The target is a phage head closure protein from Paraburkholderia.

Target sequence: MRIGDFNQRATLQAPDDGREEGGQPSTQWVDVAKGVPCNVLANTGRAQIAAGADVSIVQASVRVRWRTDVTAGMRLVSGGATFSIKAVLPDFAKRNFVDLVCEVID

Starting nanobody binder, numbered sequentially along the chain: QVQLQESGGGLVQPGGSLRLSCAASGRISSVDTMGWFRQAPGKGREFVASIFWGFGNTDYTDSVKGRFTISRDNAKNTMYLQMNNLKPEDTATYYCARLRGPEGEPTASDVDHWGQGTQVTVSS

The two are predicted to dock like this:
Amino acid sequence: MRIGDFNQRATLQAPDDGREEGGQPSTQWVDVAKGVPCNVLANTGRAQIAAGADVSIVQASVRVRWRTDVTAGMRLVSGGATFSIKAVLPDFAKRNFVDLVCEVID
Amino acid sequence: QVQLQESGGGLVQPGGSLRLSCAASGRISSVDTMGWFRQAPGKGREFVASIFWGFGNTDYTDSVKGRFTISRDNAKNTMYLQMNNLKPEDTATYYCARLRGPEGEPTASDVDHWGQGTQVTVSS
């Protein structure tokens, strides 16, 4: 891990699961936490071939401090970039961090 | 503003069980983290368990793992703590809490709303 870890801040968001009156699903995002310290690492490989995904998908690994309020389907928003969380990889051994496998959306 | 009310405390023998409930006055959002803390006499409030409301992720302090189970019923706006195999060291006032995005094991400083507390006493 490089010097300067956690040099970015992101807003962690979840899909709005609230039902409006009448029970219709929401298409909006709600903040789970703001100002989340994170470290964005570039992924050098095309490791994702599942379901016929092509090379147009940009992946990044995003490291955050240990937390349990994060799951796949959520996203991190930092500056002009959105990191769609596809997998959550907790550091179970020491509970120091959680690595988030993300698709990058500019 | 949310108000939290605990119930289900009492006196129980070692090895016994209790189920605590926490009713919330307003709807708990799917993105809220809710939890239980406890305070033994002469000590501060310490983390027991938490649940990420809409998604079900849980966390527990080490001393209660395997004995306590946190759960929720979204329709009733109610959180539960099932406490099994109770020990004298579990004696404390138990507080329901809403947390602000905690990192690491939650502490009392991560709580933005507290319940009033319910007493649990484990004694022969």

All structures and binding effects here are computed predictions, not laboratory measurements.

## Mutant 1

The binder's CDR2 residue Phe52 packs against target Val32, Asp69 and Met74. Does Phe52Leu give better predicted affinity than the starting design has?

Result: No, far poorer. No reliable binding pose emerges. Leucine is hydrophobic too, but probably cannot fill the space as the flat ring does.

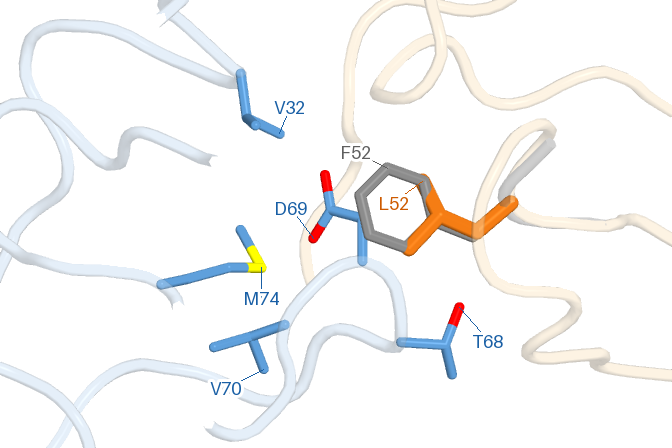
Phe52Leu overlaid on the earlier pose near target Val32, Asp69 and Met74, with the old side chain gray, the new orange and the target blue. Only one of the repeated predictions is pictured each time, with dashes for its possible hydrogen bonds; the text goes by what most predictions agree on, which may be fewer bonds.

## Mutant 2

Val31 in CDR1 rests on target Val30 and Val32, while Asn57 in CDR2 hydrogen-bonds to the backbone of target Thr68 and Val70. Would Val31Tyr + Asn57Ser be a predicted upgrade for binding?

Result: No, a large downgrade, with no dependable pose. Tyrosine may be too bulky or serine too short; their effects cannot be separated.

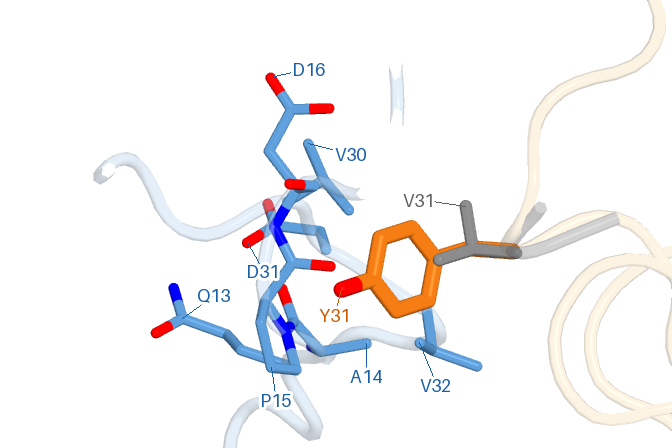
Val31Tyr overlaid on the earlier pose near target Val30 and Val32.

## Mutant 3

Val31 alone changes here, at its contact with the target's valines. Is the binder predicted to be worse after Val31Ile?

Result: Yes, it binds worse in the model, and its placement is uncertain. Even one extra carbon may crowd this spot.

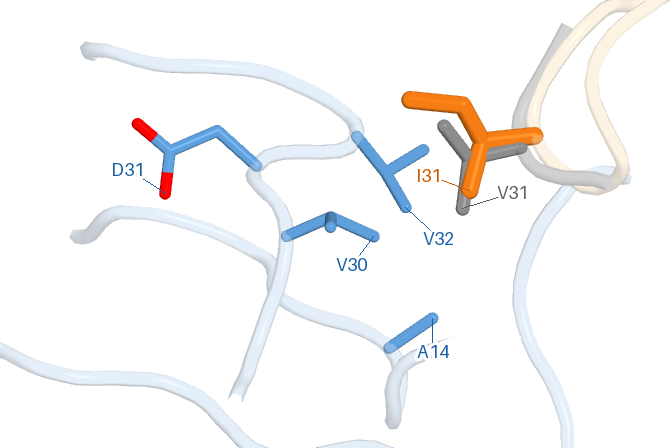
Val31Ile with target Val30 and Val32.

## Mutant 4

Gly54 in CDR2 has no consistent contact with the target. Is Gly54Lys likely to strengthen predicted binding?

Result: No, it is probably neutral and is not kept. Lysine lies against target Pro15 and hydrogen-bonds to its backbone, while binder Phe55 trades target Ala14 for Met74. Gains and costs may cancel.

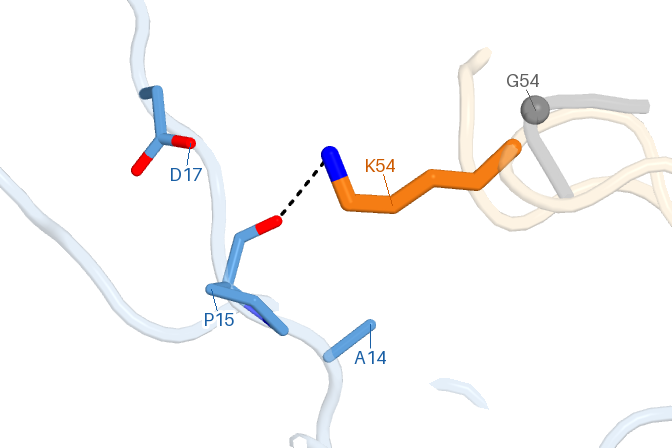
Gly54Lys with target Ala14, Pro15 and Asp17.

## Mutant 5

The same free-standing glycine now receives a methyl group. Should Gly54Ala be expected to bind worse than the running best?

Result: Yes, worse. Alanine finds no lasting contact, and binder Ser30 loses its hydrogen bond to target Asp17. Replacing glycine may carry a cost that lysine repays with contacts and alanine does not.

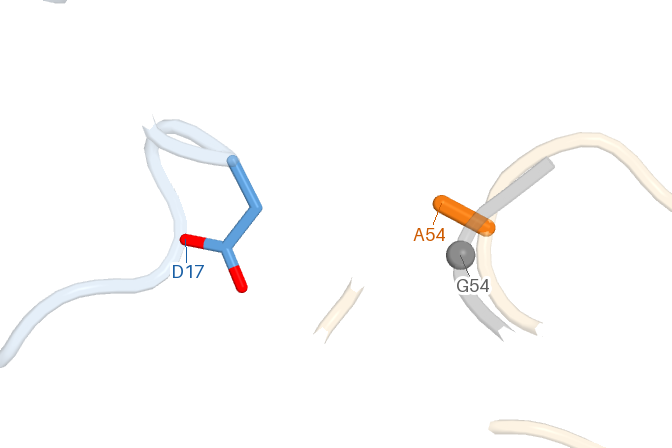
Gly54Ala with target Asp17.

## Mutant 6

Gly104 in CDR3 forms a backbone-to-backbone hydrogen bond with target Trp66. Should Gly104Asn be considered a predicted downgrade?

Result: Yes, a large one, leaving no credible pose. Such a close backbone approach may leave little room for a side chain.

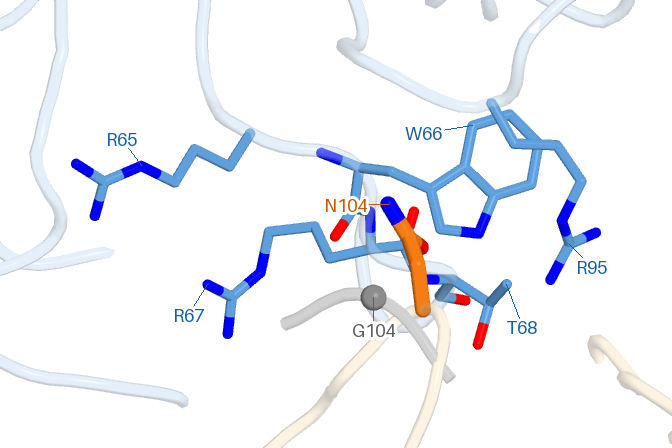
Gly104Asn overlaid on the earlier pose near target Trp66.

## Mutant 7

In CDR2, Thr58 grazes target Thr68, and Asp59 packs against it while forming a salt bridge with target Arg95. Does Thr58Leu + Asp59Tyr improve predicted affinity?

Result: No, it is poorer. Leucine makes no stable contact. Tyrosine still meets Thr68, but offers Arg95 only a hydrogen bond. Losing the charge pair is a plausible cause, though neither replacement is tried alone.

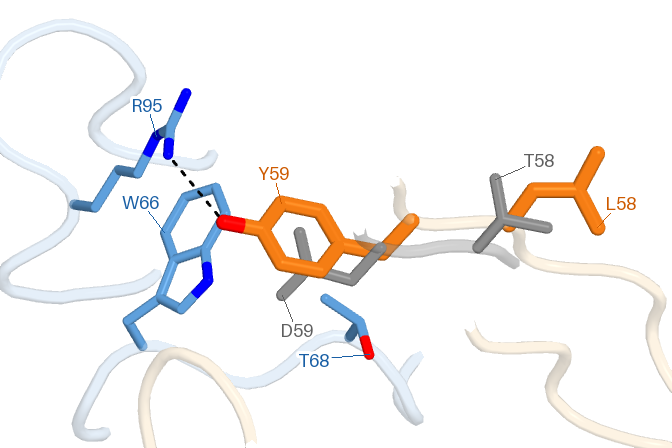
Thr58Leu + Asp59Tyr with target Trp66, Thr68 and Arg95.

## Mutant 8

Phe55 in CDR2 lies against target Ala14 and Thr71. Suppose Phe55Tyr is swapped in: is that an upgrade for predicted binding?

Result: Yes, an upgrade, and it becomes the running best. Tyrosine packs on Thr71 with no new hydrogen bond, so the contacts do not explain the gain.

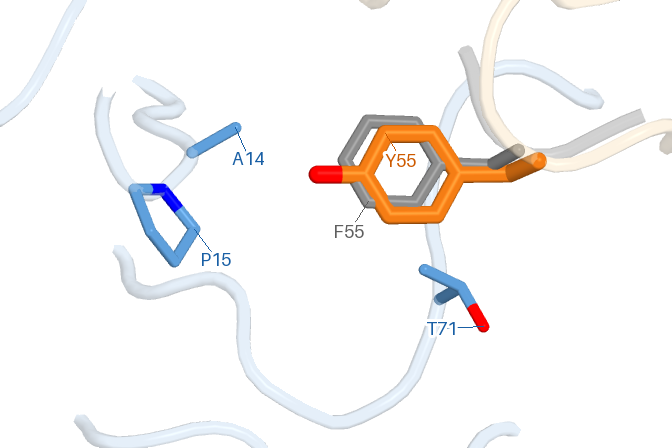
Phe55Tyr with target Ala14, Pro15 and Thr71.

## Mutant 9

Gly104, whose backbone pairs with target Trp66, now takes a hydrophobic side chain. Is the binder modelled as worse after Gly104Leu?

Result: Yes, far worse, with no trustworthy pose. Since polar asparagine fares similarly, the likely problem is space or backbone shape.

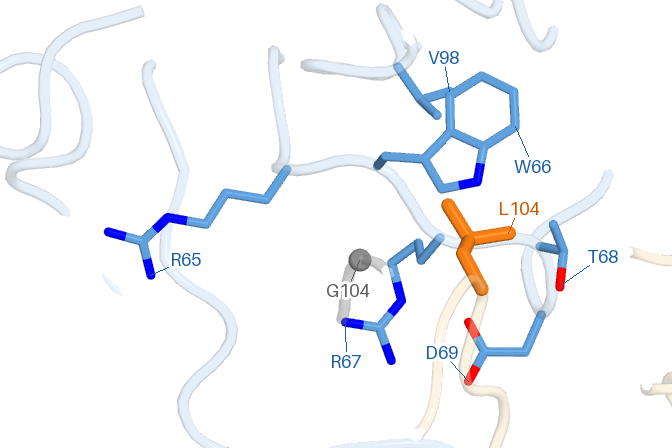
Gly104Leu overlaid on the earlier pose near target Trp66 and Arg67.

## Mutant 10

Asn57 hydrogen-bonds to the backbone of target Thr68 and Val70, and Thr58 just brushes Thr68. Is Asn57Leu + Thr58Gln likely to strengthen predicted binding?

Result: No, it probably weakens it. Leucine only skims target Thr68, Val70 and Thr71, and glutamine hardly reaches Thr68. Leucine's side chain cannot hydrogen-bond, which may account for the decline, although glutamine could contribute.

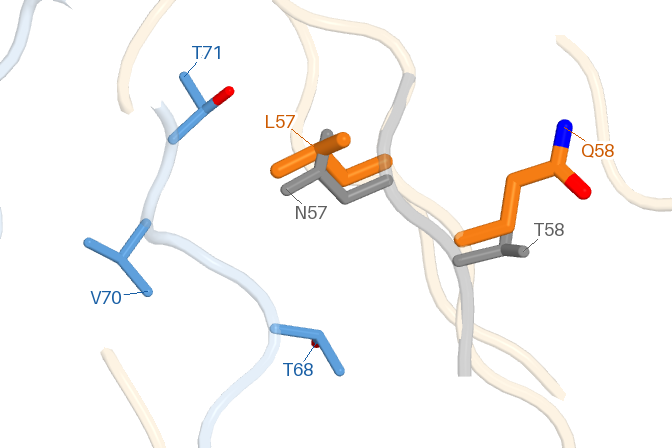
Asn57Leu + Thr58Gln with target Thr68, Val70 and Thr71.

## Mutant 11

Ser30 in CDR1 now rests against target Asp17, and Gly104 pairs with the backbone of target Trp66. Should Ser30His + Gly104Val bind worse than the running best in the model?

Result: Yes, much worse. Histidine hydrogen-bonds to the backbone of target Pro15 and packs on Asp16 and Asp17, and binder Pro102 gains contact with target Asp69. However, valine touches Trp66 without the backbone bond, and binder Glu103 loses its salt bridges to target Arg65 and Arg67. The other Gly104 mutants make valine the likelier cause.

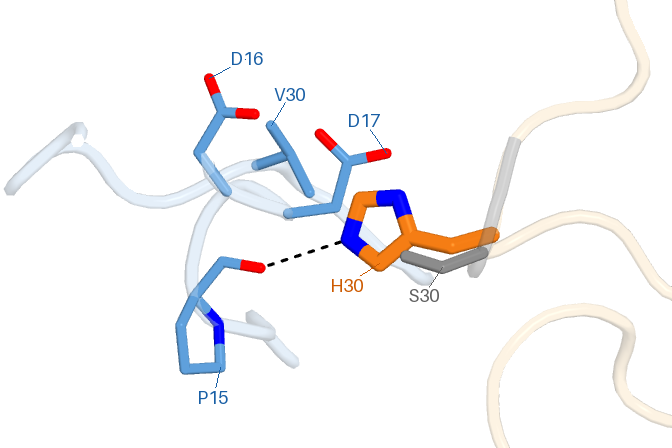
Ser30His with target Pro15, Asp16 and Asp17.

## Mutant 12

Gly101 in CDR3 makes only glancing contact with target Ala33, Arg67 and Asp69. Should Gly101Pro count as a predicted downgrade?

Result: No, an upgrade, and it is carried forward. Proline packs onto Ala33, a small hydrophobic strand residue, and its ring may also steady the binder's loop.

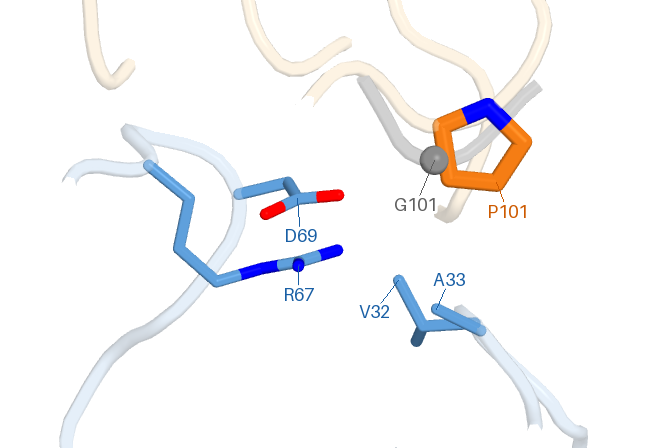
Gly101Pro with target Ala33, Arg67 and Asp69.

## Mutant 13

In CDR3, Glu103 forms salt bridges with target Arg65 and Arg67, while Glu105 scarcely touches target Arg95. Does Glu103Asp + Glu105Pro give better predicted affinity?

Result: Yes, better, and both replacements join the running best. Aspartate keeps only the Arg65 bridge and packs on target Pro37 and Arg65, while proline settles on target Trp66. Binder Asp59 gains packing and a hydrogen bond with Trp66, and the backbone of binder Pro102 bonds to Arg67. The loop seems to seat more closely, but neither replacement can take sole credit.

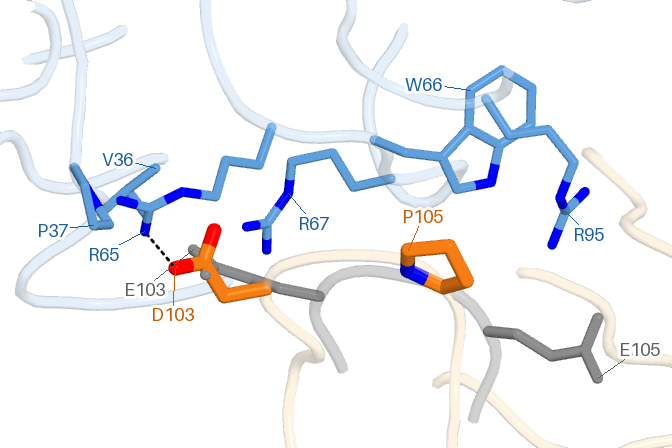
Glu103Asp + Glu105Pro with target Pro37, Arg65 and Trp66.

## Mutant 14

Phe52 still sits against target Val32, Asp69 and Met74. Would swapping in Phe52Trp upgrade predicted binding?

Result: No, it is a large downgrade with no convincing pose. Together with the leucine result, this suggests a site fitted to phenylalanine's size and shape.

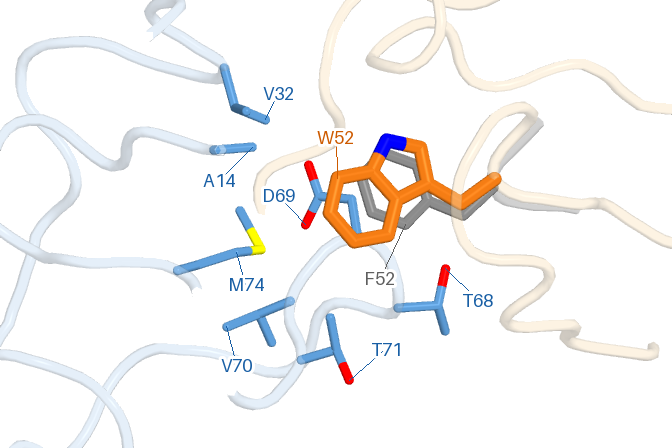
Phe52Trp with target Val32, Asp69 and Met74.

## Mutant 15

Phe52 covers that same patch, and the backbone of Pro102 in CDR3 hydrogen-bonds to target Arg67. Is the binder predicted to be worse after Phe52Thr + Pro102Gly?

Result: Yes, far worse, and it cannot be placed reliably. Threonine probably underfills the patch, and glycine may loosen the loop. Either could be responsible.

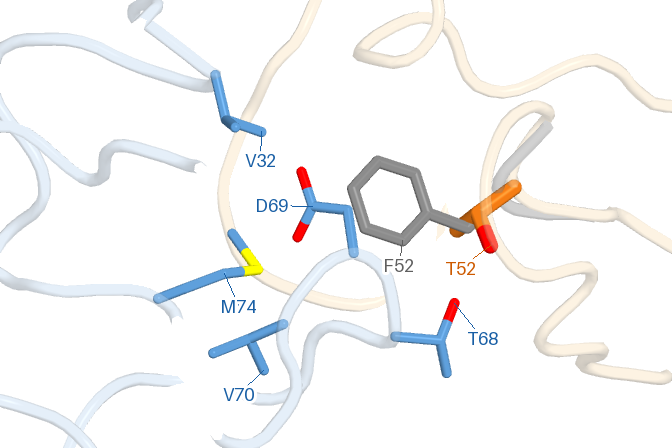
Phe52Thr overlaid on the earlier pose near target Val32, Asp69 and Met74.

## Mutant 16

Asn57 bonds to the backbone of target Thr68 and Val70, and Pro102's backbone to target Arg67. Is Asn57Leu + Pro102Gln likely to strengthen predicted binding?

Result: No, it probably weakens it greatly, and the pose is uncertain. Leucine lacks asparagine's hydrogen-bonding amide and glutamine lacks proline's rigidity, but their shares are unknown.

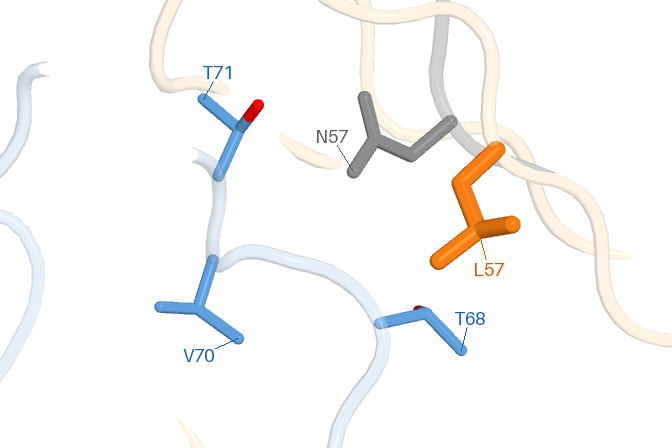
Asn57Leu with target Thr68, Val70 and Thr71.

## Mutant 17

Asp103 packs on target Pro37 and salt-bridges to Arg65, while Pro105 rests on target Trp66. Should Asp103Phe + Pro105Lys be expected to bind worse than the running best?

Result: Yes, far worse, with no well-defined pose. Removing a negative charge and adding a positive one probably suits this arginine-rich surface poorly, and proline's ring is lost too.

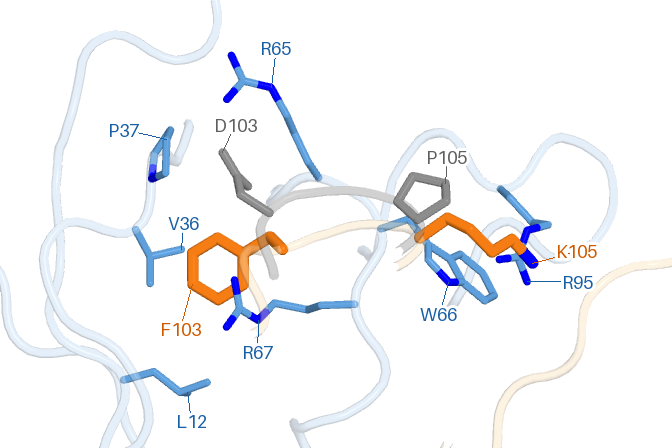
Asp103Phe + Pro105Lys overlaid on the earlier pose near target Pro37, Arg65 and Trp66.

## What the target wants

The best design carries Phe55Tyr + Gly101Pro + Glu103Asp + Glu105Pro. It is predicted to bind far better than the start, with a confidently modelled interface.

Final sequence: QVQLQESGGGLVQPGGSLRLSCAASGRISSVDTMGWFRQAPGKGREFVASIFWGYGNTDYTDSVKGRFTISRDNAKNTMYLQMNNLKPEDTATYYCARLRPPDGPPTASDVDHWGQGTQVTVSS

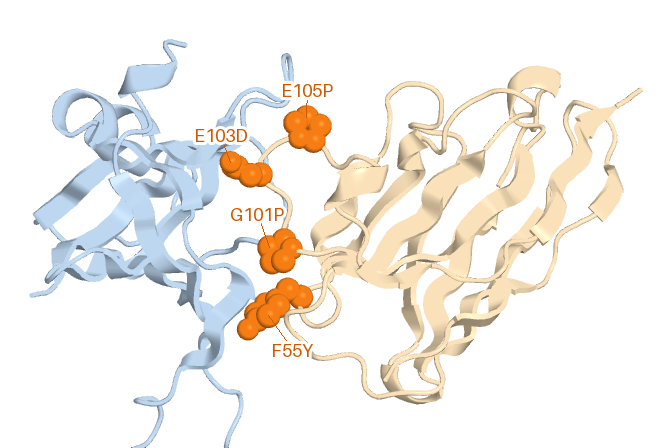
The final complex, with the target pale blue, the binder pale orange and the changed side chains as orange spheres.

On the target's strands, the predictions favor closely fitted packing: binder Val31 against target Val30 and Val32, Phe52 against Val32 and Met74, and Pro101 against Ala33. Binder Tyr55, which meets target Ala14 and Thr71 in the final model, is preferred to phenylalanine.

Along the target's stretch from Arg65 to Val70, they favor backbone hydrogen bonds from binder Asn57, Pro102 and Gly104, with Pro105 against target Trp66. Acidic side chains at binder positions 59 and 103 complement target Arg95 and Arg65. Support for positions 57, 59, 102, 103 and 105 comes only from paired replacements.

The predictions argue against enlarging Val31, replacing Phe52, putting alanine at position 54 or giving Gly104 a side chain. More tentatively, they discourage removing Asn57's amide, the acids facing the arginines or the CDR3 prolines.